Scientist: The target is a polymerase nucleotidyl transferase domain-containing protein from Cytophagales, possibly just one domain of it: MITAVQNKQQVFERVQSHQSALKQFGAARLGLFGSFVRDEQTVDSDVDIVVKFQEGQKKIRNLLDMADYLEALMGRKTDLLTWEGMAEFVRKYVSNEVEFISFTD

The starting design is a 92-residue minibinder: MLKKLPGNHVIVVDKEGFEEALDWFDEENLKELYLDVFVDGEHLYARLERKGDYIILYVGRDKNKLRRLPFIRKDIEKFFSDASEEDYLKNQ

In silico complex, binder last:
């Protein structure tokens, strides 16, 4: 049973420990932004994640599967954005705070 | 292929049809557009909603559980490049 993430560290640990599945959905990099990255999250906060897809893997099936997987993994409503798909003003705000989560070999 | 239905609703069966739907959405300055998209052997339900310089895409396999994805137009076009008339015909 997956409990809801409560802080940034738990988000990082879960993403890192499940990176093989995320890579199979086409993820090259994942970043955390929003209240969780700022340590301002509440019990009602969404987890806000941005993805950079591997070459040729930006497909709607991958996005939907990854979003469903992440939501189950985090135990919270999870918003998933693509880096290139954000409007310019959104990308500026995300760029100021995003922390990318290390994938290991 | 683009098939228009009542209520700002279209059926999309290939990349060209999706591009036509986005063109129509922009040319008519529609506030929202409902789509049925057939891609990778799946029937996807989608809704586009205009927000200034970008489009919010609501999309999913269950029309009662759509994910909200704010995108610029060119990113959306990449996601649906594999739409297929064959998949549409299989779901008739």

What does the site look like?

Colleague: The target offers hydrophobic helical residues, Ile60, Leu63, Leu64 and Ala67, along with Leu81 and Thr82 on a strand and a stretch from Gly85 to Ala87. It also presents basic Lys58, Lys59 and Arg61 and acidic Asp65, Asp68 and Glu71. All the structures and binding changes I describe are computed, not measured.

Scientist: Call the best design so far the parent. Compare the binder's Arg61Leu variant with it: which binds more tightly?

Colleague: The parent is predicted to. The binder's Arg61, in a loop, forms a salt bridge with target Asp65 but lies near the target's own Arg61. With leucine, no reliable binding arrangement emerges. A greasy side chain may be a poor match for these charged surroundings.

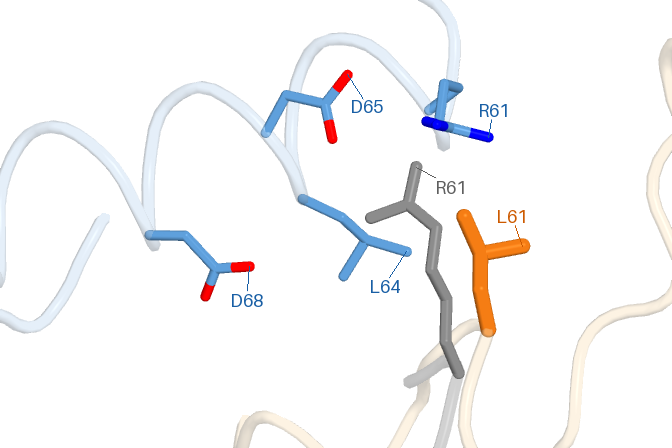
Binder Arg61Leu near target Arg61, Leu64, Asp65 and Asp68, with the old side chain gray, the new one orange and target residues blue. The close-ups each come from a single predicted structure, whose polar contacts are dashed; only those that persist from model to model count as bonds in the text.

Scientist: If Phe79Glu were made, would you call the result a stronger or weaker binder?

Colleague: Weaker, by prediction. Phe79, on the binder's second helix, rests against target Phe53, Lys58, Lys59, Ile60, Leu63 and Thr82. The variant cannot be placed with confidence, perhaps because burying a carboxylate there is costly, even with lysines nearby.

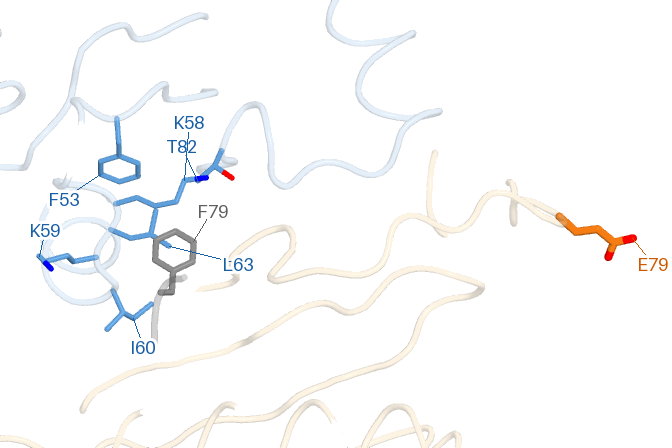
Phe79Glu laid onto the parent's pose, among target Phe53, Lys58, Ile60 and Leu63.

Scientist: What's the binding verdict on Glu28Arg?

Colleague: No real change is predicted, so the parent stays. Neither side chain at this position on the binder's first helix keeps a steady contact with the target, which probably explains why reversing the charge matters so little.

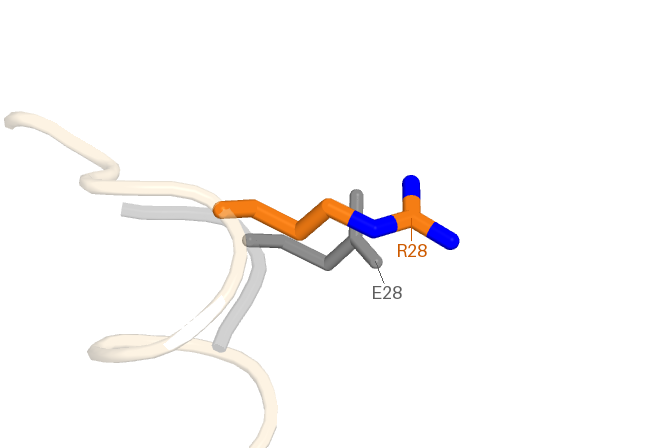
Glu28Arg, with no target residue close enough to draw.

Scientist: What would you expect Lys78Gln to do to binding, if anything?

Colleague: Probably nothing. Lys78, on the binder's second helix, only grazes target Lys58. Glutamine lies against that lysine and hydrogen-bonds to it, but the added contact brings no clear predicted gain, and the mutation is not kept.

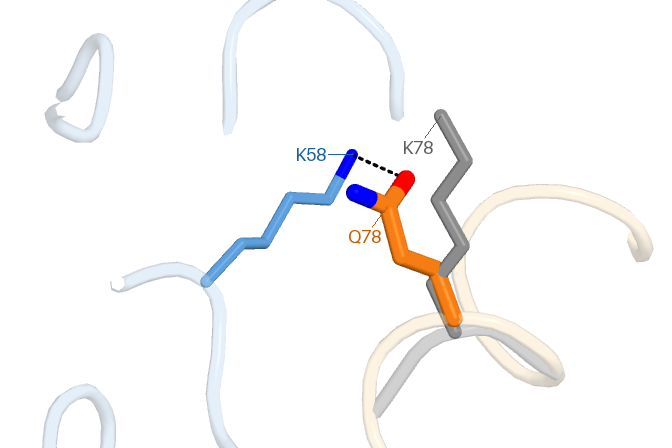
Lys78Gln beside target Lys58.

Scientist: True or false: the Phe79Ser variant would outperform the parent.

Colleague: False, it is predicted to bind far more weakly. Serine is small and polar, and the complex has no dependable pose. It presumably leaves empty the space that the ring fills against target Ile60 and Leu63.

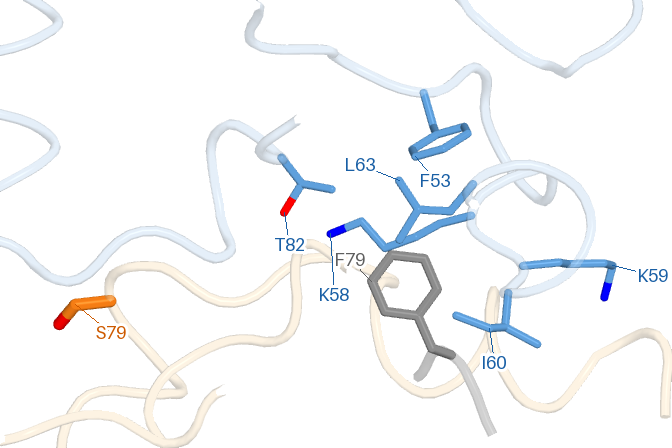
Phe79Ser superimposed on the parent's pose, with target Phe53, Ile60, Leu63 and Thr82.

Scientist: Evaluate Phe79Lys: better binder, worse binder, or equivalent?

Colleague: Worse, as modelled, and again the placement is uncertain. Lysine has a long hydrocarbon stem, but it would put a charge in the ring's largely nonpolar seat, where target Lys58 and Lys59 may also repel it.

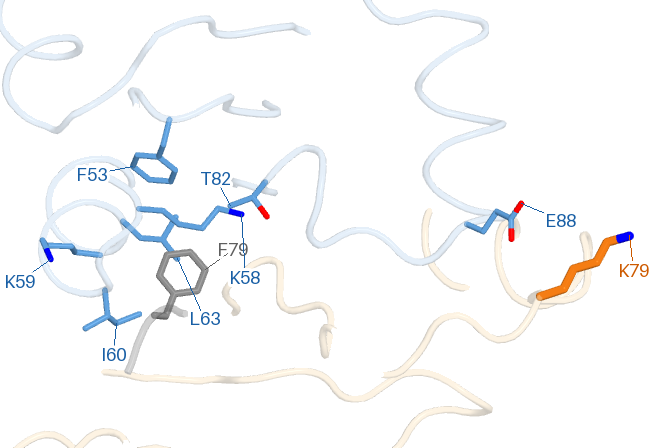
Phe79Lys laid onto the parent's pose, near target Lys58, Lys59, Ile60 and Leu63.

Scientist: Which binds more tightly, the Gly60Tyr variant or the parent?

Colleague: The parent, according to the prediction. Gly60, on the binder's fifth strand, just brushes target Leu64. There may be no room for a ring, or the strand may need glycine, but with no trustworthy structure of the variant complex, the cause stays open.

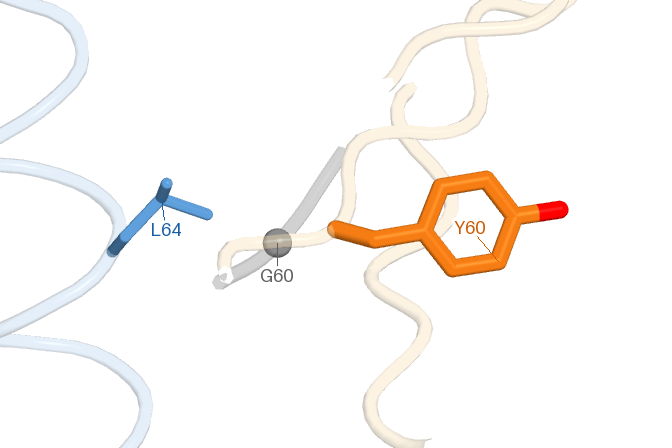
Gly60Tyr beside target Leu64.

Scientist: Would Ile72Tyr make a stronger or weaker binder?

Colleague: Neither; predicted binding is comparable. Ile72, in a binder loop, lies against target Gly85 and shares a backbone hydrogen bond with it. Tyrosine leans on target Ala87 instead. That looks like an even trade, and isoleucine stays.

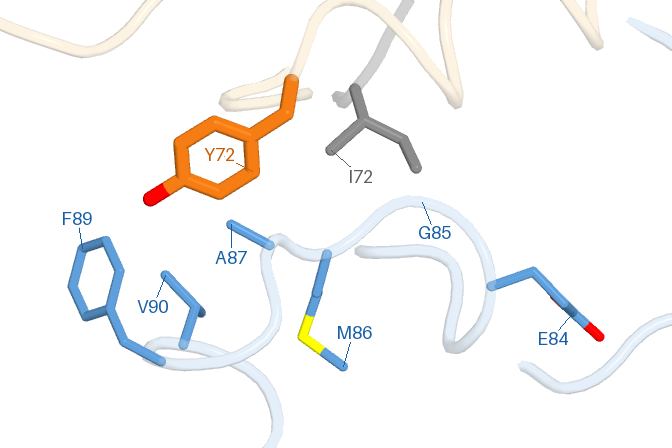
Ile72Tyr near target Gly85, Met86, Ala87 and Phe89.

Scientist: What's the verdict on Phe71Met?

Colleague: Very favorable: predicted binding is far stronger, and this variant becomes the parent. Phe71, on the binder's sixth strand, presses against target Thr82 and Gly85, whereas methionine lightly touches those two plus Lys58, Glu84, Met86 and Ala87.

Other contacts shift too. Binder Pro70 gives up its contact with target Leu81 and gains a backbone hydrogen bond with target Ala87. Binder Leu69 now meets target Leu81, and binder Arg61 meets target Leu64. A flexible side chain may let the strand settle where a rigid ring does not.

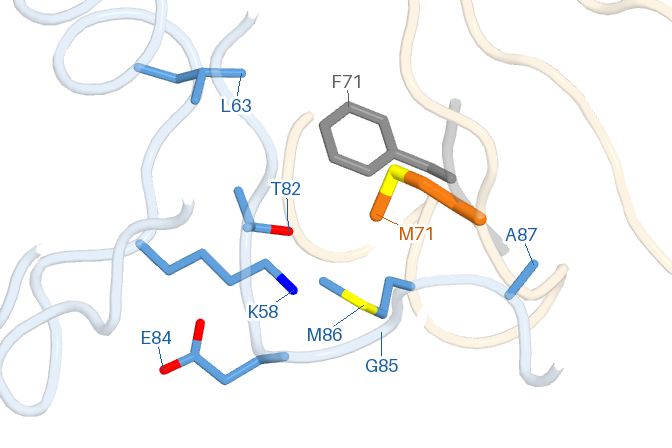
Phe71Met among target Lys58, Thr82, Gly85, Met86 and Ala87.

Scientist: What do you expect from Lys78Glu?

Colleague: It probably strengthens binding, and it joins Met71 in the parent. Binder Lys78 has no lasting target contact here, while glutamate lies along target Lys58 and forms a salt bridge with it. Since neutral glutamine makes no difference in the earlier parent, the negative charge is the likely source of the predicted gain.

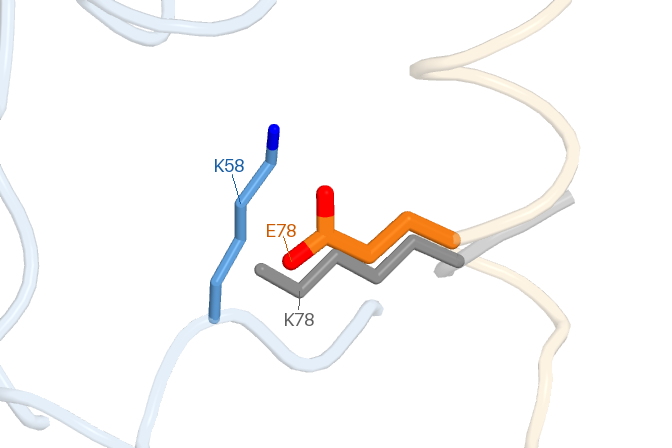
Lys78Glu beside target Lys58.

Scientist: True or false: Met71His would outperform this parent.

Colleague: False, it is expected to underperform. Histidine keeps methionine's contact with target Gly85 and adds a hydrogen bond to target Thr82, so contacts alone don't explain the loss. As with phenylalanine, a stiff ring may fit less well here.

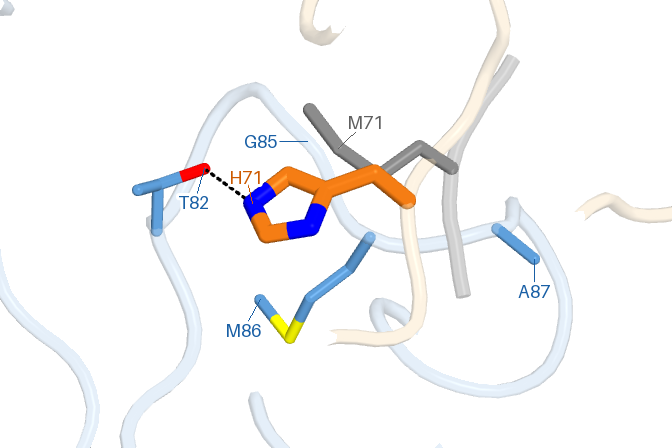
Met71His near target Thr82, Gly85, Met86 and Ala87.

Scientist: Evaluate Phe79Ile: better, worse, or equivalent?

Colleague: Equivalent in the predictions, so phenylalanine stays. Isoleucine holds on to target Lys58 and Ile60 but loses the packing against Lys59, Leu63 and Thr82. A backbone hydrogen bond with target Ile60 appears, and binder Asp75 settles against target Lys58. These may compensate for the smaller hydrophobic side chain.

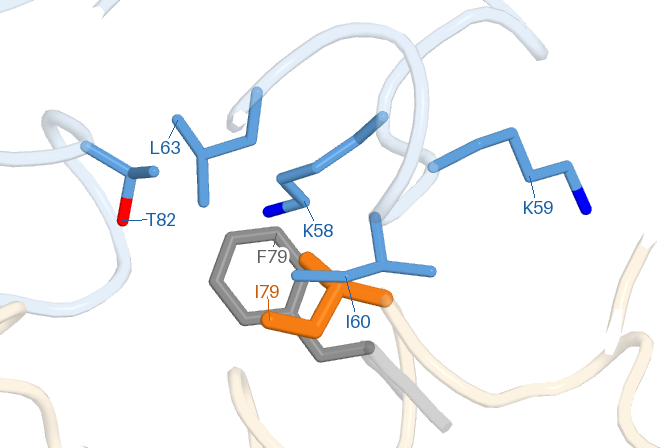
Phe79Ile among target Lys58, Lys59, Ile60, Leu63 and Thr82.

Scientist: Compare Asp40Arg with the parent: which binds more tightly?

Colleague: The parent has the better computed binding. Asp40, in a binder loop, hydrogen-bonds through its backbone to target Arg61. The new arginine lies against that residue, bringing two positive charges together. Repulsion may contribute to the loss, which comes despite new contacts from binder Val39 to target Arg61 and binder Ser81 to target Lys59.

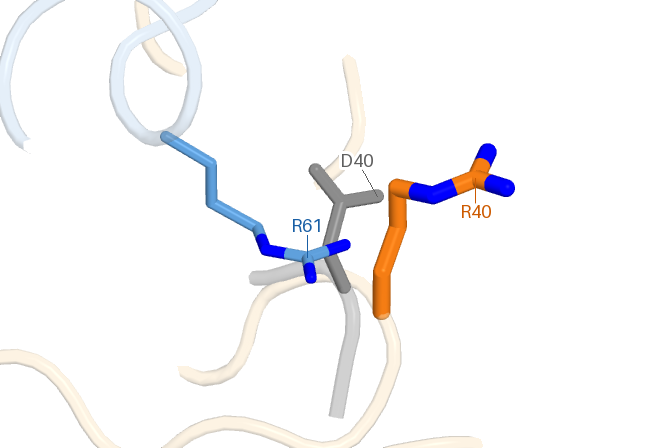
Asp40Arg beside target Arg61.

Scientist: And would Asp40Glu be stronger or weaker?

Colleague: Weaker, as predicted binding goes. Glutamate replaces the backbone hydrogen bond with packing and a salt bridge to target Arg61, and binder Lys65 gains a salt bridge with target Glu71. Those contacts don't account for the result. Since longer side chains of either charge lose, aspartate's short reach may suit this loop.

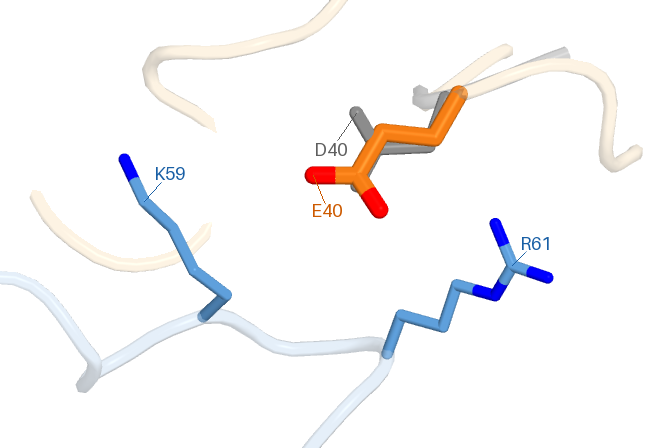
Asp40Glu near target Lys59 and Arg61.

Scientist: What's the binding verdict on Glu78Gln?

Colleague: Unfavorable: weaker predicted binding. Glutamine is nearly the same shape as glutamate but uncharged, and the salt bridge and packing with target Lys58 dwindle to a glancing touch. That supports charge as the useful feature here.

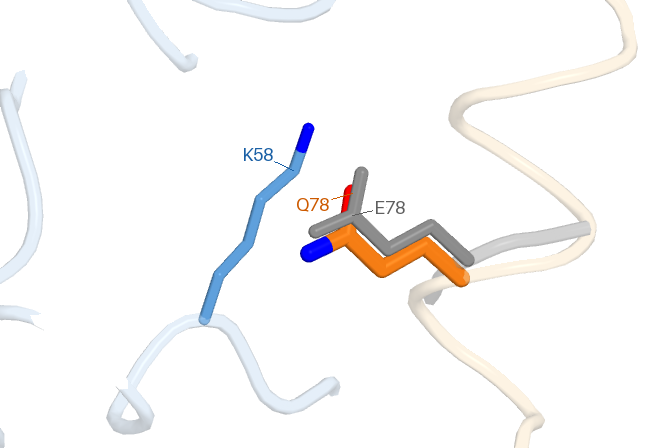
Glu78Gln beside target Lys58.

Scientist: What would Phe79Met do to binding, if anything?

Colleague: I expect no real change, and the parent stays. Methionine keeps the ring's contacts with target Lys58, Lys59, Ile60, Leu63 and Thr82, and adds a backbone hydrogen bond with Ile60. Binder Asp40 also leans on target Arg61, and binder Ser81 hydrogen-bonds to target Lys59. Hydrophobic bulk seems to matter more here than aromaticity.

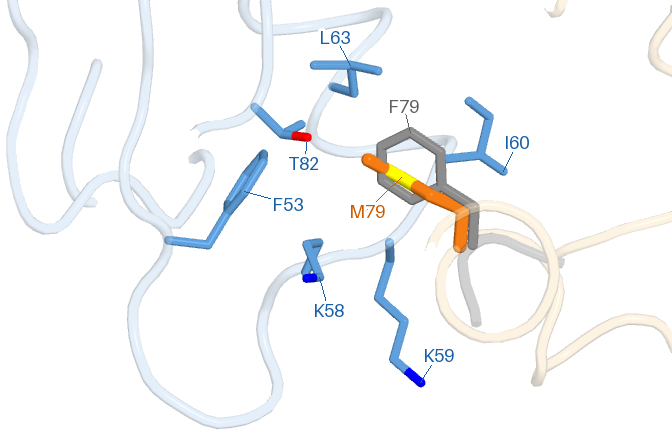
Phe79Met among target Phe53, Lys58, Lys59, Ile60 and Leu63.

Scientist: True or false: Asp82Thr would outperform the parent.

Colleague: False, its modelled binding is weaker. Asp82, in a binder loop, makes a salt bridge with target Lys59, while threonine finds no consistent partner. Losing that charge pair is the simplest explanation.

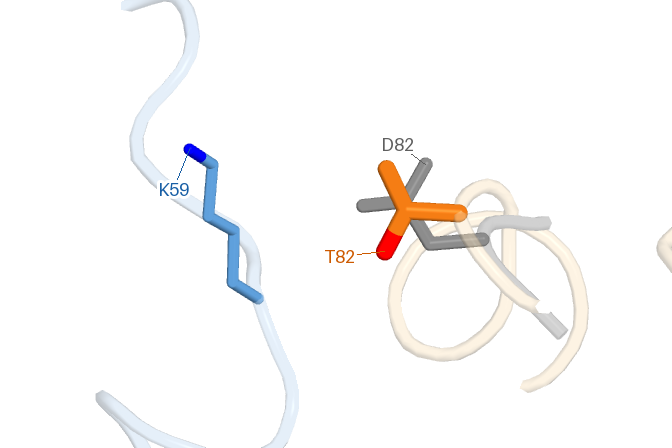
Asp82Thr beside target Lys59.

Scientist: Evaluate the binder's Arg61Ser: better, worse, or equivalent?

Colleague: Better, by prediction, and it is carried forward. Serine only skims target Arg61, so the close pair of positive charges is gone. That relief may outweigh losing both the salt bridge to target Asp65 and binder Asp40's backbone hydrogen bond to target Arg61. Leucine also removes the charge yet loses in the starting design, so being small or polar probably matters too.

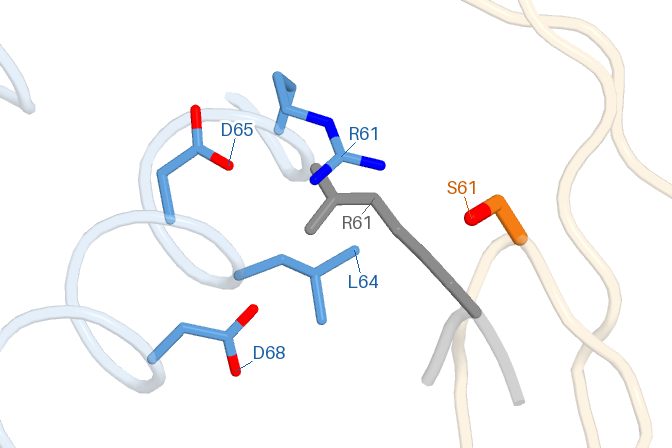
Binder Arg61Ser near target Arg61, Leu64, Asp65 and Asp68.

Scientist: Which binds more tightly, the Leu69Phe variant or this parent?

Colleague: The variant is predicted to, and the mutation is kept. Leu69, on the binder's sixth strand, contacts target Leu63, while phenylalanine reaches Leu63, Leu64 and Ala67. The larger side chain likely buries more of the target helix's hydrophobic face.

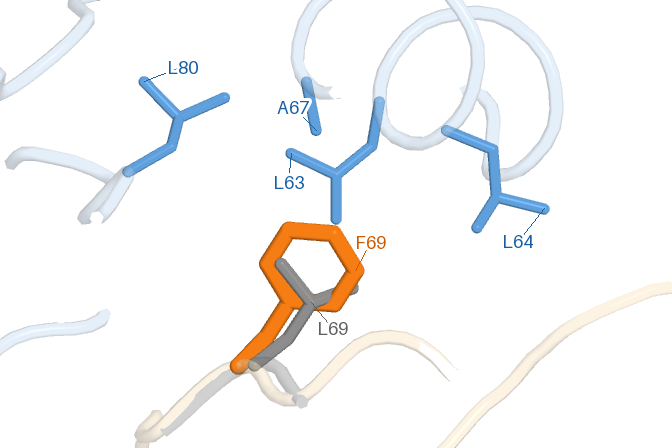
Leu69Phe near target Leu63, Leu64, Ala67 and Leu80.

Scientist: Which design is best overall?

Colleague: The one combining Arg61Ser, Leu69Phe, Phe71Met and Lys78Glu. It is predicted to bind far better than the start, with a confidently modelled interface. Its sequence is: MLKKLPGNHVIVVDKEGFEEALDWFDEENLKELYLDVFVDGEHLYARLERKGDYIILYVGSDKNKLRRFPMIRKDIEEFFSDASEEDYLKNQ

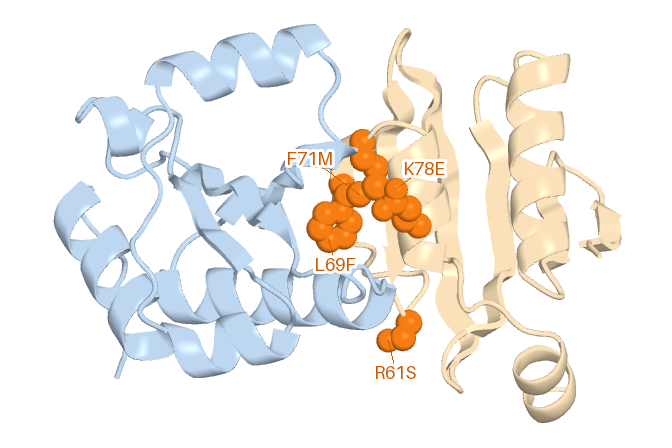
The whole final complex, with the target pale blue, the binder pale orange and side chains that differ from the start as orange spheres.

Scientist: So what does this target want from a binder?

Colleague: The predictions favor a hydrophobic center covering target Ile60, Leu63, Leu64 and Ala67. Binder position 79 suits a sizeable nonpolar side chain, with phenylalanine, isoleucine and methionine comparable, and position 69 prefers phenylalanine to leucine. At position 71, beside target Gly85, flexible methionine does better than either ring tried.

Around that center, they favor acidic side chains at binder positions 78 and 82, facing target Lys58 and Lys59, along with a small polar serine at 61 and aspartate at 40. Binder Glu42, Arg67 and Asp75 form further salt bridges, and Leu44, Val59 and Phe80 add nonpolar contacts, though no variant tests them.

They disfavor charged or small polar residues at binder position 79, tyrosine at 60, leucine or arginine at 61, and the longer charged side chains at 40. An extra hydrogen bond or salt bridge does not by itself guarantee better predicted binding.